Interviewer: The target is the bacterial envelope stress response membrane protein PspB: MTIFSQELIWWIGMFEFPVMGGLFWLIWRTRTEGENALSHVQSLLEQRSTQLRDALSAFKLEVAKNYASHSDLRELEGRLTSHLLRIEAKLDTTALKAEAASAERVSKK

The starting minibinder is: SPEEANRALRRRGRDLHNAVMPTASDVIAIGEGLPDGDDLIRDAELMAATQREVDAWAERLIEANQ

A model of the two together, with the target as the first chain:
């Protein structure tokens, strides 16, 4: 009695097709989620960056109107702004890497 | 008046804190989802720390003006 009957070979083929379909669906879903997440992150960053800059400007104006010292605030503002700009740059670079990886994957087939 | 100036500064300081801290938290969450996100997380943590220094500075300024 052979262990590898015609039915066993048929069963192997039956599992191969769903596995291939499952992998394709997973790859497609991962790509779609990556593109949507990237677009969401860019929109969120733009919105929060605008809100943060507006809040910082309002804070600076309030200090200037009613308080004599600005030197310590200028240093703190510089540090806060520097960190924000580095975060924006890194997120922009990350978005470009994700876009390039997606394009490379399509180009490779 | 000093009391109104302090109240206005507290309001603006709160608005700034509420703009910075959620942004830092969101960026940390993004960085945790990336394989090379440690530098991003570090920058967000530094931004939050700088905001805490701003908060402390604002409190000292308000106390000096009472």
């Amino acid at each position: 009695m052979t262990i590898f009957s015609q039915e066993l070979i048929w069963w192997i083929g039956m599992f191969e097709f769903p596995v291939m379909g499952g992998l394709f669906w997973l790859i497609w879903r991962t790509r779609t989620e990556g593109e949507n997440a990237l677009s969401h992150v860019q929109s969120l960053l733009e919105q929060r960056s605008t809100q943060l800059r507006d809040a910082l400007s309002a804070f600076k104006l309030e200090v200037a109107k009613n308080y004599a010292s600005h030197s310590d605030l200028r240093e703190l503002e510089g540090r806060l702004t520097s960190h924000l700009l580095r975060i924006e740059a890194k997120l922009d670079t990350t978005a470009l890497k994700a876009e390039a990886a997606s394009a490379e994957r399509v180009s490779k087939k | 008046s000093p009391e109104e100036a302090n109240r206005a500064l507290r309001r603006r300081g709160r608005d700034l804190h509420n703009a910075v801290m959620p942004t830092a938290s969101d960026v940390i969450a993004i960085g945790e989802g990336l394989p090379d996100g440690d530098d991003l997380i570090r920058d967000a943590e530094l931004m939050a720390a700088t905001q805490r220094e701003v908060d402390a500075w604002a409190e000292r300024l308000i106390e000096a003006n009472q």

Designer: Every structure and binding outcome here comes from a model, and none is a measurement.

Interviewer: Should the candidate that changes the binder's threonine 50 to valine be considered a downgrade from its parent, the starting design?

Designer: Yes, a large predicted downgrade, with no reliable binding pose. In the parent, Thr50 sits in the second helix against the target's Arg79 and Leu80. Valine is similar in size but has no hydroxyl, so polarity may matter at this partly charged spot.

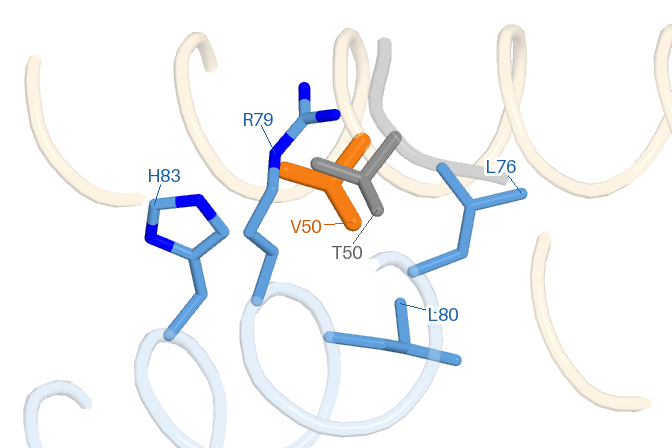
Threonine 50 to valine, overlaid on the parent's pose near Arg79 and Leu80, with the old side chain gray, the new one orange and target residues blue. The close-ups each come from a single predicted structure, whose polar contacts are dashed; the text goes by what most predictions agree on, which may be fewer bonds.

Interviewer: Does leucine 40 to lysine weaken or strengthen the binder's grip?

Designer: It weakens the predicted grip sharply, and no dependable pose emerges. Leu40, early in the second helix, rests on the target's Ile87 and Leu91. Lysine would bring a charge onto that greasy patch, near the target's own positive Lys90, which probably makes a poor match.

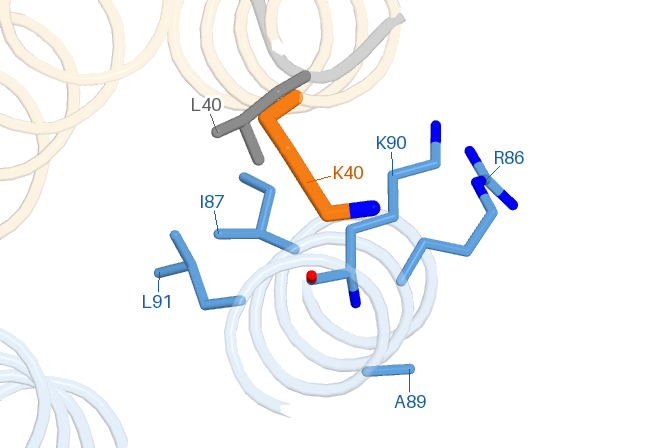
Leucine 40 to lysine, overlaid on the parent's pose near target Ile87, Lys90 and Leu91.

Interviewer: True or false: changing methionine 47 to arginine makes the candidate bind less tightly than the parent.

Designer: True, far less tightly in the prediction, which cannot place it with confidence. Met47 reaches from the second helix to the target's His83, Leu84 and Ile87. Arginine is also long and flexible, but burying its charged tip among those residues is likely to be costly.

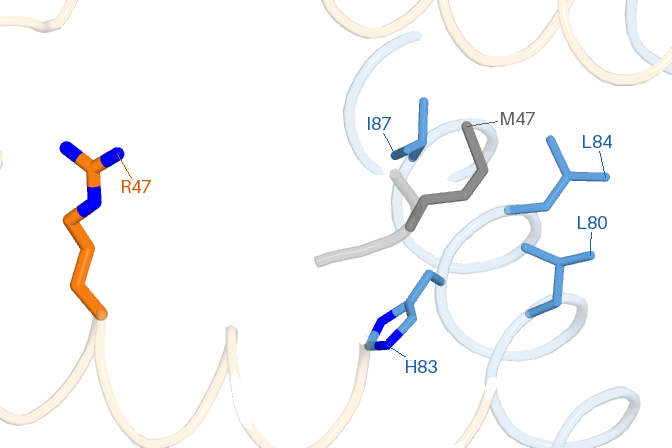
Methionine 47 to arginine, overlaid on the parent's pose near target His83, Leu84 and Ile87.

Interviewer: Is aspartate 15 to isoleucine, together with leucine 34 to methionine, a downgrade?

Designer: Yes, a steep computed drop, leaving the pose uncertain. Asp15, in the first helix, only grazes the target's Ala55, while Leu34, in the connecting loop, lies against the target's Thr94. These modest contacts don't explain the loss, and neither substitution can be singled out.

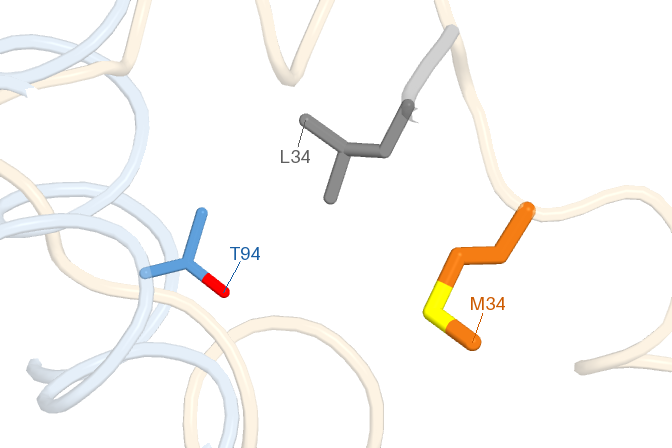
Leucine 34 to methionine, overlaid on the parent's pose beside target Thr94.

Interviewer: Does valine 20 to serine loosen or tighten the hold?

Designer: The modelled hold loosens greatly, with no trustworthy pose. Val20, in the first helix, touches both Leu52 and Leu80 of the target, residues far apart in sequence. A small, polar serine presumably leaves the space between those leucines poorly filled.

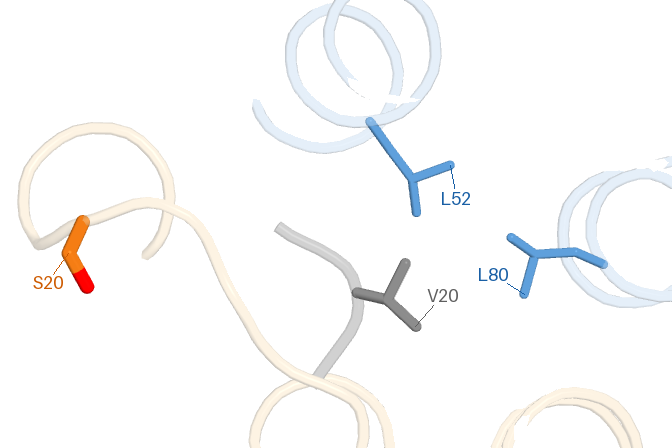
Valine 20 to serine, overlaid on the parent's pose near target Leu52 and Leu80.

Interviewer: True or false: aspartate 26 to threonine plus alanine 44 to glutamate binds less tightly than the parent.

Designer: True, predicted binding falls a long way and the pose is unresolved. Asp26, in the first helix, forms a salt bridge with the target's Arg48 that neutral threonine cannot make. Ala44, in the second, just brushes the target's Ile87, where glutamate adds bulk and charge. Either could be responsible.

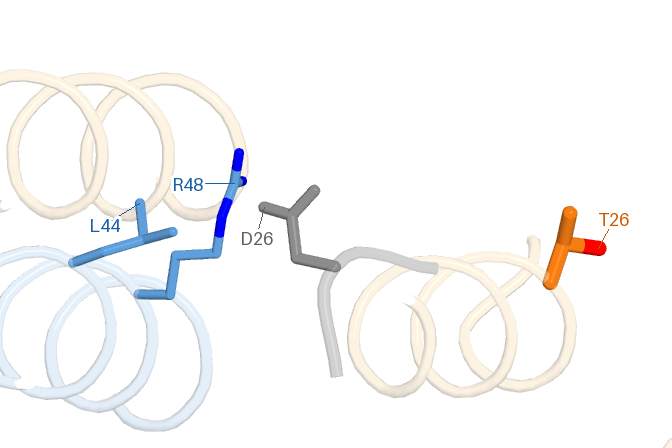
Aspartate 26 to threonine, overlaid on the parent's pose near target Leu44 and Arg48.

Interviewer: Should leucine 61 to phenylalanine with asparagine 65 to serine count as a downgrade?

Designer: Yes, a major one by prediction, without a credible pose. Both residues lie toward the end of the second helix and lean on Tyr67, in a target loop. Phenylalanine might crowd that ring and serine might fall short of it, but their effects can't be separated.

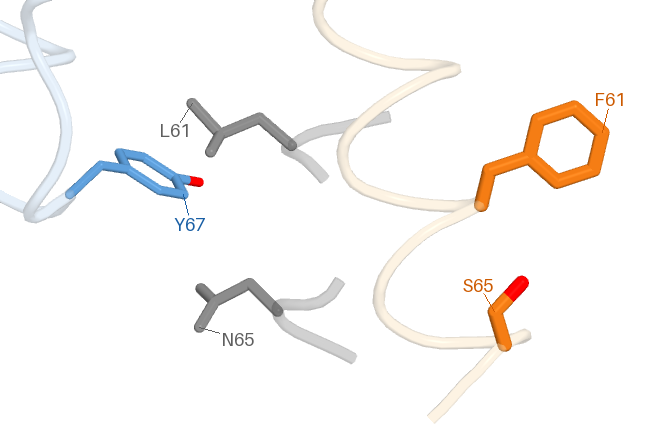
Leucine 61 to phenylalanine and asparagine 65 to serine, overlaid on the parent's pose beside target Tyr67.

Interviewer: Is the grip weaker or stronger with alanine 5 to glutamine and methionine 47 to alanine?

Designer: Much weaker, the model predicts, and it settles on no pose. Ala5, early in the first helix, nestles against the target's Asn66 and Tyr67, with a backbone hydrogen bond to the latter, and glutamine may not fit. Alanine at 47 gives up methionine's reach toward the target's His83, Leu84 and Ile87. Together with the arginine result, that suggests 47 needs a sizable nonpolar side chain, though the blame here may be shared.

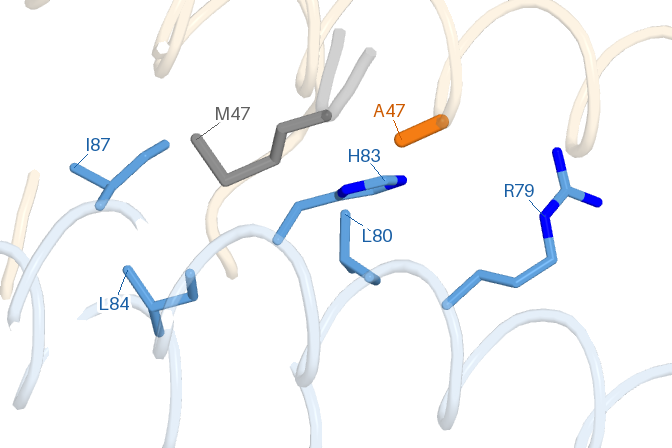
Methionine 47 to alanine, overlaid on the parent's pose near target His83, Leu84 and Ile87.

Interviewer: True or false: aspartate 36 to threonine with leucine 40 to methionine gives looser binding than the parent.

Designer: True, far looser as computed, with no convincing placement. Threonine removes the charge that lets the binder's loop residue Asp36 pair with the target's Lys97. Methionine keeps position 40 nonpolar but changes its shape against the target's Ile87 and Leu91. Leucine's branching may matter, or the lost salt bridge may account for everything.

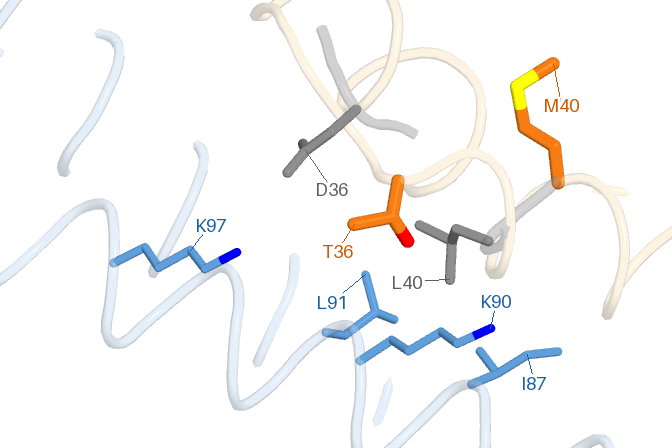
Aspartate 36 to threonine and leucine 40 to methionine, overlaid on the parent's pose near target Ile87, Leu91 and Lys97.

Interviewer: Is asparagine 65 to tyrosine a step down from the parent?

Designer: Yes, a clear predicted step down, though milder than the earlier ones. Asn65 touches the target's Tyr67. Aromatic rings can stack, but this candidate has no reliable pose to show any such pairing, and the larger side chain may simply fit badly.

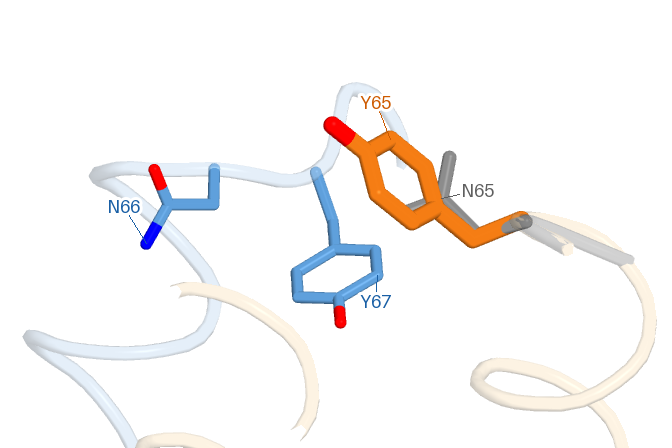
Asparagine 65 to tyrosine, overlaid on the parent's pose near target Asn66 and Tyr67.

Interviewer: Does alanine 8 to proline, with asparagine 65 to aspartate, weaken or strengthen binding?

Designer: It weakens predicted binding severely, and the pose is in doubt. Ala8 lies against the target's Glu62 from within the first helix, which proline would tend to distort. Aspartate puts a charge beside the target's Tyr67. Either could hurt, and every candidate replacing Asn65 so far has fared worse.

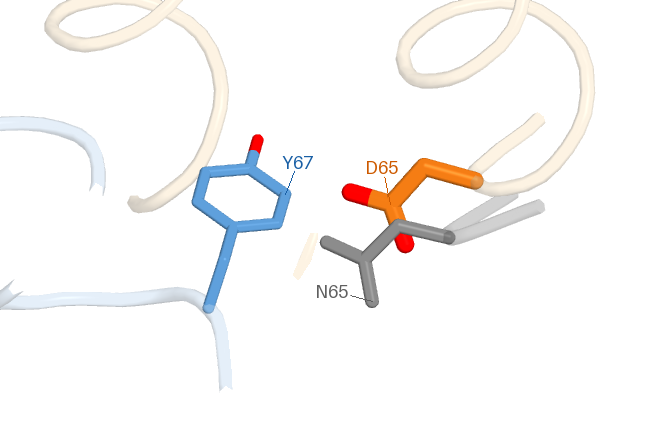
Asparagine 65 to aspartate, overlaid on the parent's pose beside target Tyr67.

Interviewer: True or false: alanine 19 to serine binds less tightly than the parent.

Designer: True, and by a wide predicted margin, with no secure pose. Ala19, in the first helix, sits on the target's Leu52. Serine adds a hydroxyl against a nonpolar surface and favors helices less, though the contacts hardly explain so large a loss.

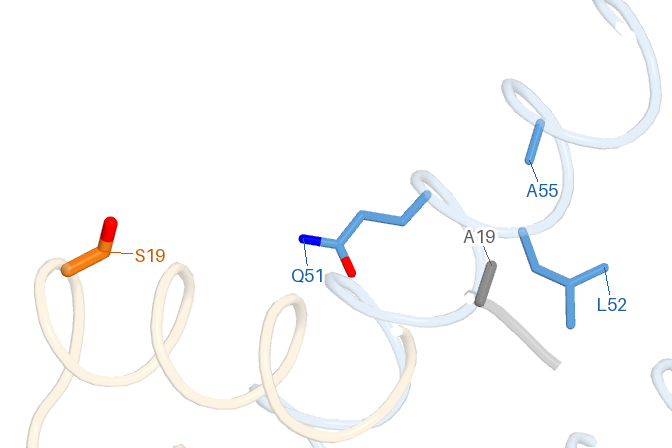
Alanine 19 to serine, overlaid on the parent's pose near target Gln51, Leu52 and Ala55.

Interviewer: Should leucine 9 to valine be considered a downgrade?

Designer: No, the prediction makes it essentially a lateral move. Leu9, in the first helix, contacts the target's Phe59, Glu62 and Tyr67, and the shorter valine trades Phe59 for Val63. The binder's Ala5 loses its packing and backbone hydrogen bond with Tyr67, while its Trp57 picks up the target's His70. The changes seem to balance, and the starting design remains the parent.

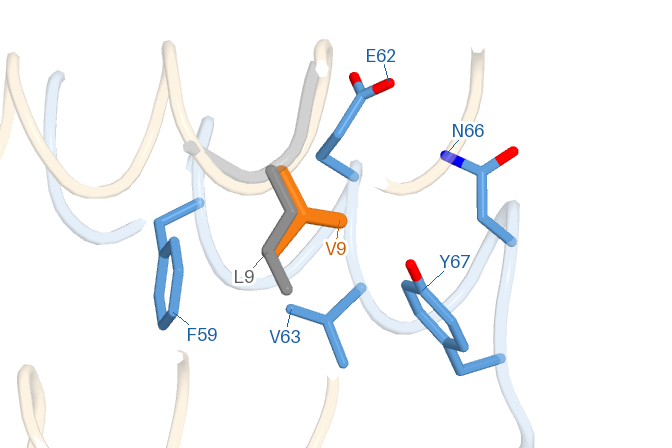
Leucine 9 to valine, with target Phe59, Glu62, Val63 and Tyr67.

Interviewer: Do glycine 13 to alanine and threonine 23 to tyrosine together weaken or strengthen the grip?

Designer: They strengthen the predicted grip, and this candidate becomes the parent. Both are in the first helix. Thr23 meets only the target's Arg48, whereas tyrosine also spreads over Leu45, Ser49, Leu52, Leu84 and Ile87, apparently filling a largely nonpolar hollow. Ala13, like glycine, only skims the target's Phe59, but may steady the helix, so the credit can't be assigned.

Elsewhere, the binder's Leu16 reaches Leu80, its Leu61 reaches His70, and its Thr50 hydrogen bonds to His83. Its Trp57 slips off Phe59 and Val63, and its Asn65 off Tyr67.

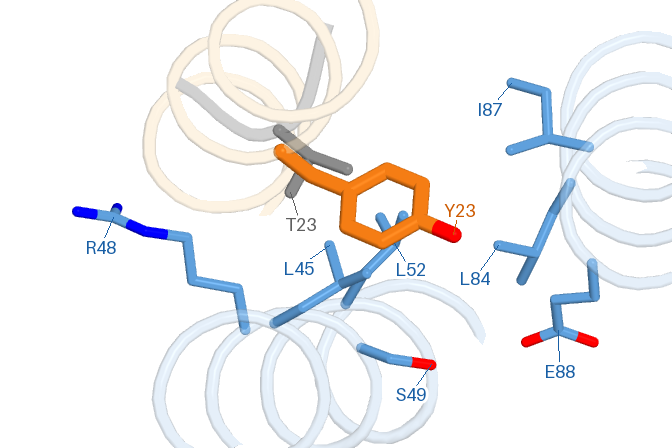
Threonine 23 to tyrosine, with target Leu45, Arg48, Ser49, Leu52, Leu84 and Ile87.

Interviewer: True or false: alanine 44 to glutamine binds less tightly than this new parent.

Designer: True, much less tightly according to the model, which offers no firm pose, so the parent stands. Ala44 makes only glancing contact with the target's Ile87. Glutamate here was also part of a poorer candidate, so I infer that long polar side chains don't suit this spot, charged or not.

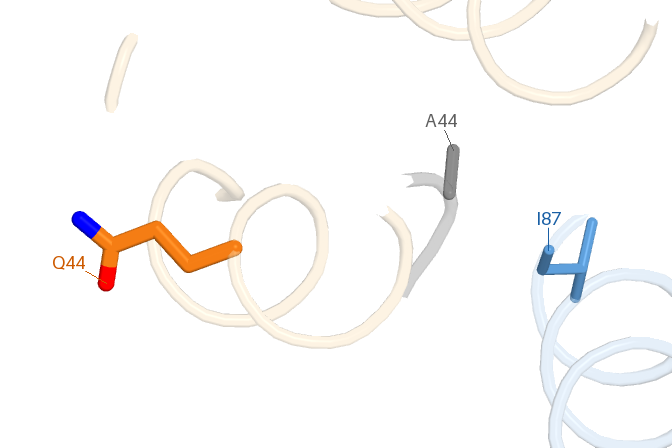
Alanine 44 to glutamine, overlaid on the parent's pose beside target Ile87.

Interviewer: Is aspartate 43 to glutamate a downgrade from the parent?

Designer: No, a predicted upgrade, and it is carried forward. Asp43, in the second helix, forms salt bridges with the target's Arg86 and Lys90 and touches Ile87. Glutamate gives up Lys90 but keeps the other contacts, lies along Arg86 and hydrogen bonds to His83. Its extra reach probably presents the same charge more comfortably.

The binder's Trp57 also regains Phe59 and Val63, and its Ala58 meets Phe59. Losses include the bond from its Thr50 to His83 and the packing of its Glu53 on Leu76.

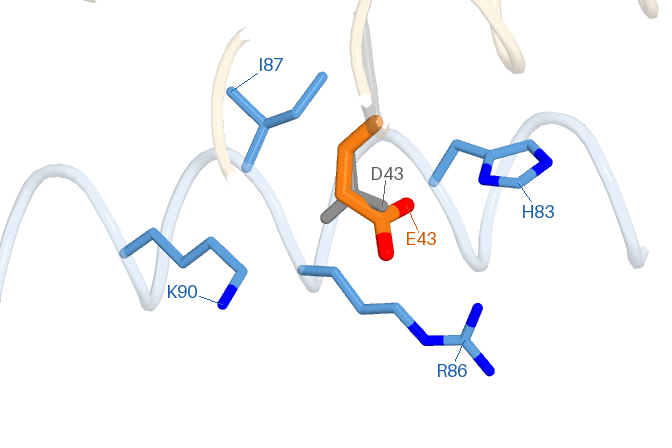
Aspartate 43 to glutamate, with target His83, Arg86, Ile87 and Lys90.

Interviewer: Does tryptophan 57 to phenylalanine weaken or strengthen the grip?

Designer: Neither, the computed grip is essentially unchanged, and the parent keeps tryptophan. From the second helix, Trp57 covers the target's Phe59, Val63, Asp72, Leu73 and Leu76. The smaller ring loses Phe59 and Val63 but gains His70. The binder's Leu61 now meets Val63 and His70, and its Glu53 returns to Leu76, which may compensate.

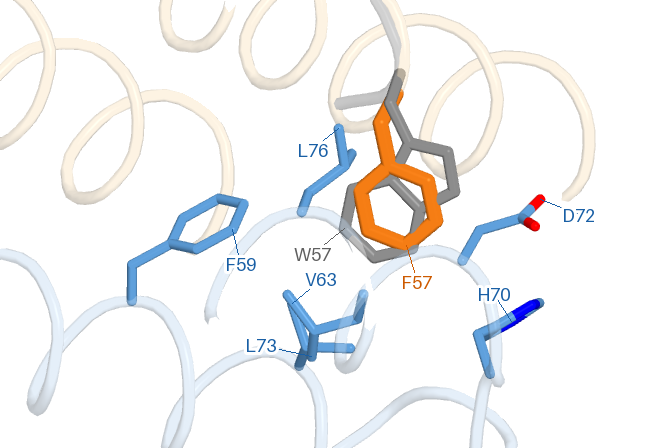
Tryptophan 57 to phenylalanine, with target Phe59, Val63, His70, Asp72, Leu73 and Leu76.

Interviewer: Which design comes out best overall?

Designer: The one carrying glycine 13 to alanine, threonine 23 to tyrosine and aspartate 43 to glutamate. It is predicted to bind far better than the start, with a confidently modelled interface.

Its sequence is: SPEEANRALRRRARDLHNAVMPYASDVIAIGEGLPDGDDLIREAELMAATQREVDAWAERLIEANQ

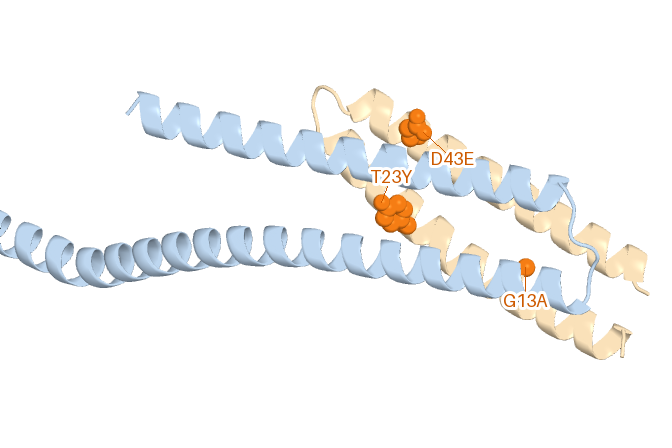
The whole final complex, with the target pale blue, the binder pale orange and the side chains that differ from the start as orange spheres.

Interviewer: What does this target want from a binder?

Designer: The predictions favor two helices presenting a fitted nonpolar face. The binder's Ala19 and Val20 cover the target's Leu52, its Leu40 and Met47 cover the stretch from Leu84 to Leu91, and a large aromatic at 23 spans both regions, its gain seen only alongside Ala13. Near the target's Phe59, position 9 accepts leucine or valine, and 57 tryptophan or phenylalanine.

Around that core, they favor acidic binder residues facing the target's positive charges: Glu43 at Arg86 and, less certainly, Asp26 at Arg48 and Asp36 at Lys97. They also favor keeping the binder's Thr50 and Asn65, and a small alanine at 44. The things to avoid are charges at 40 and 47, serine at 19 and 20, long polar side chains at 44, and probably proline within a helix.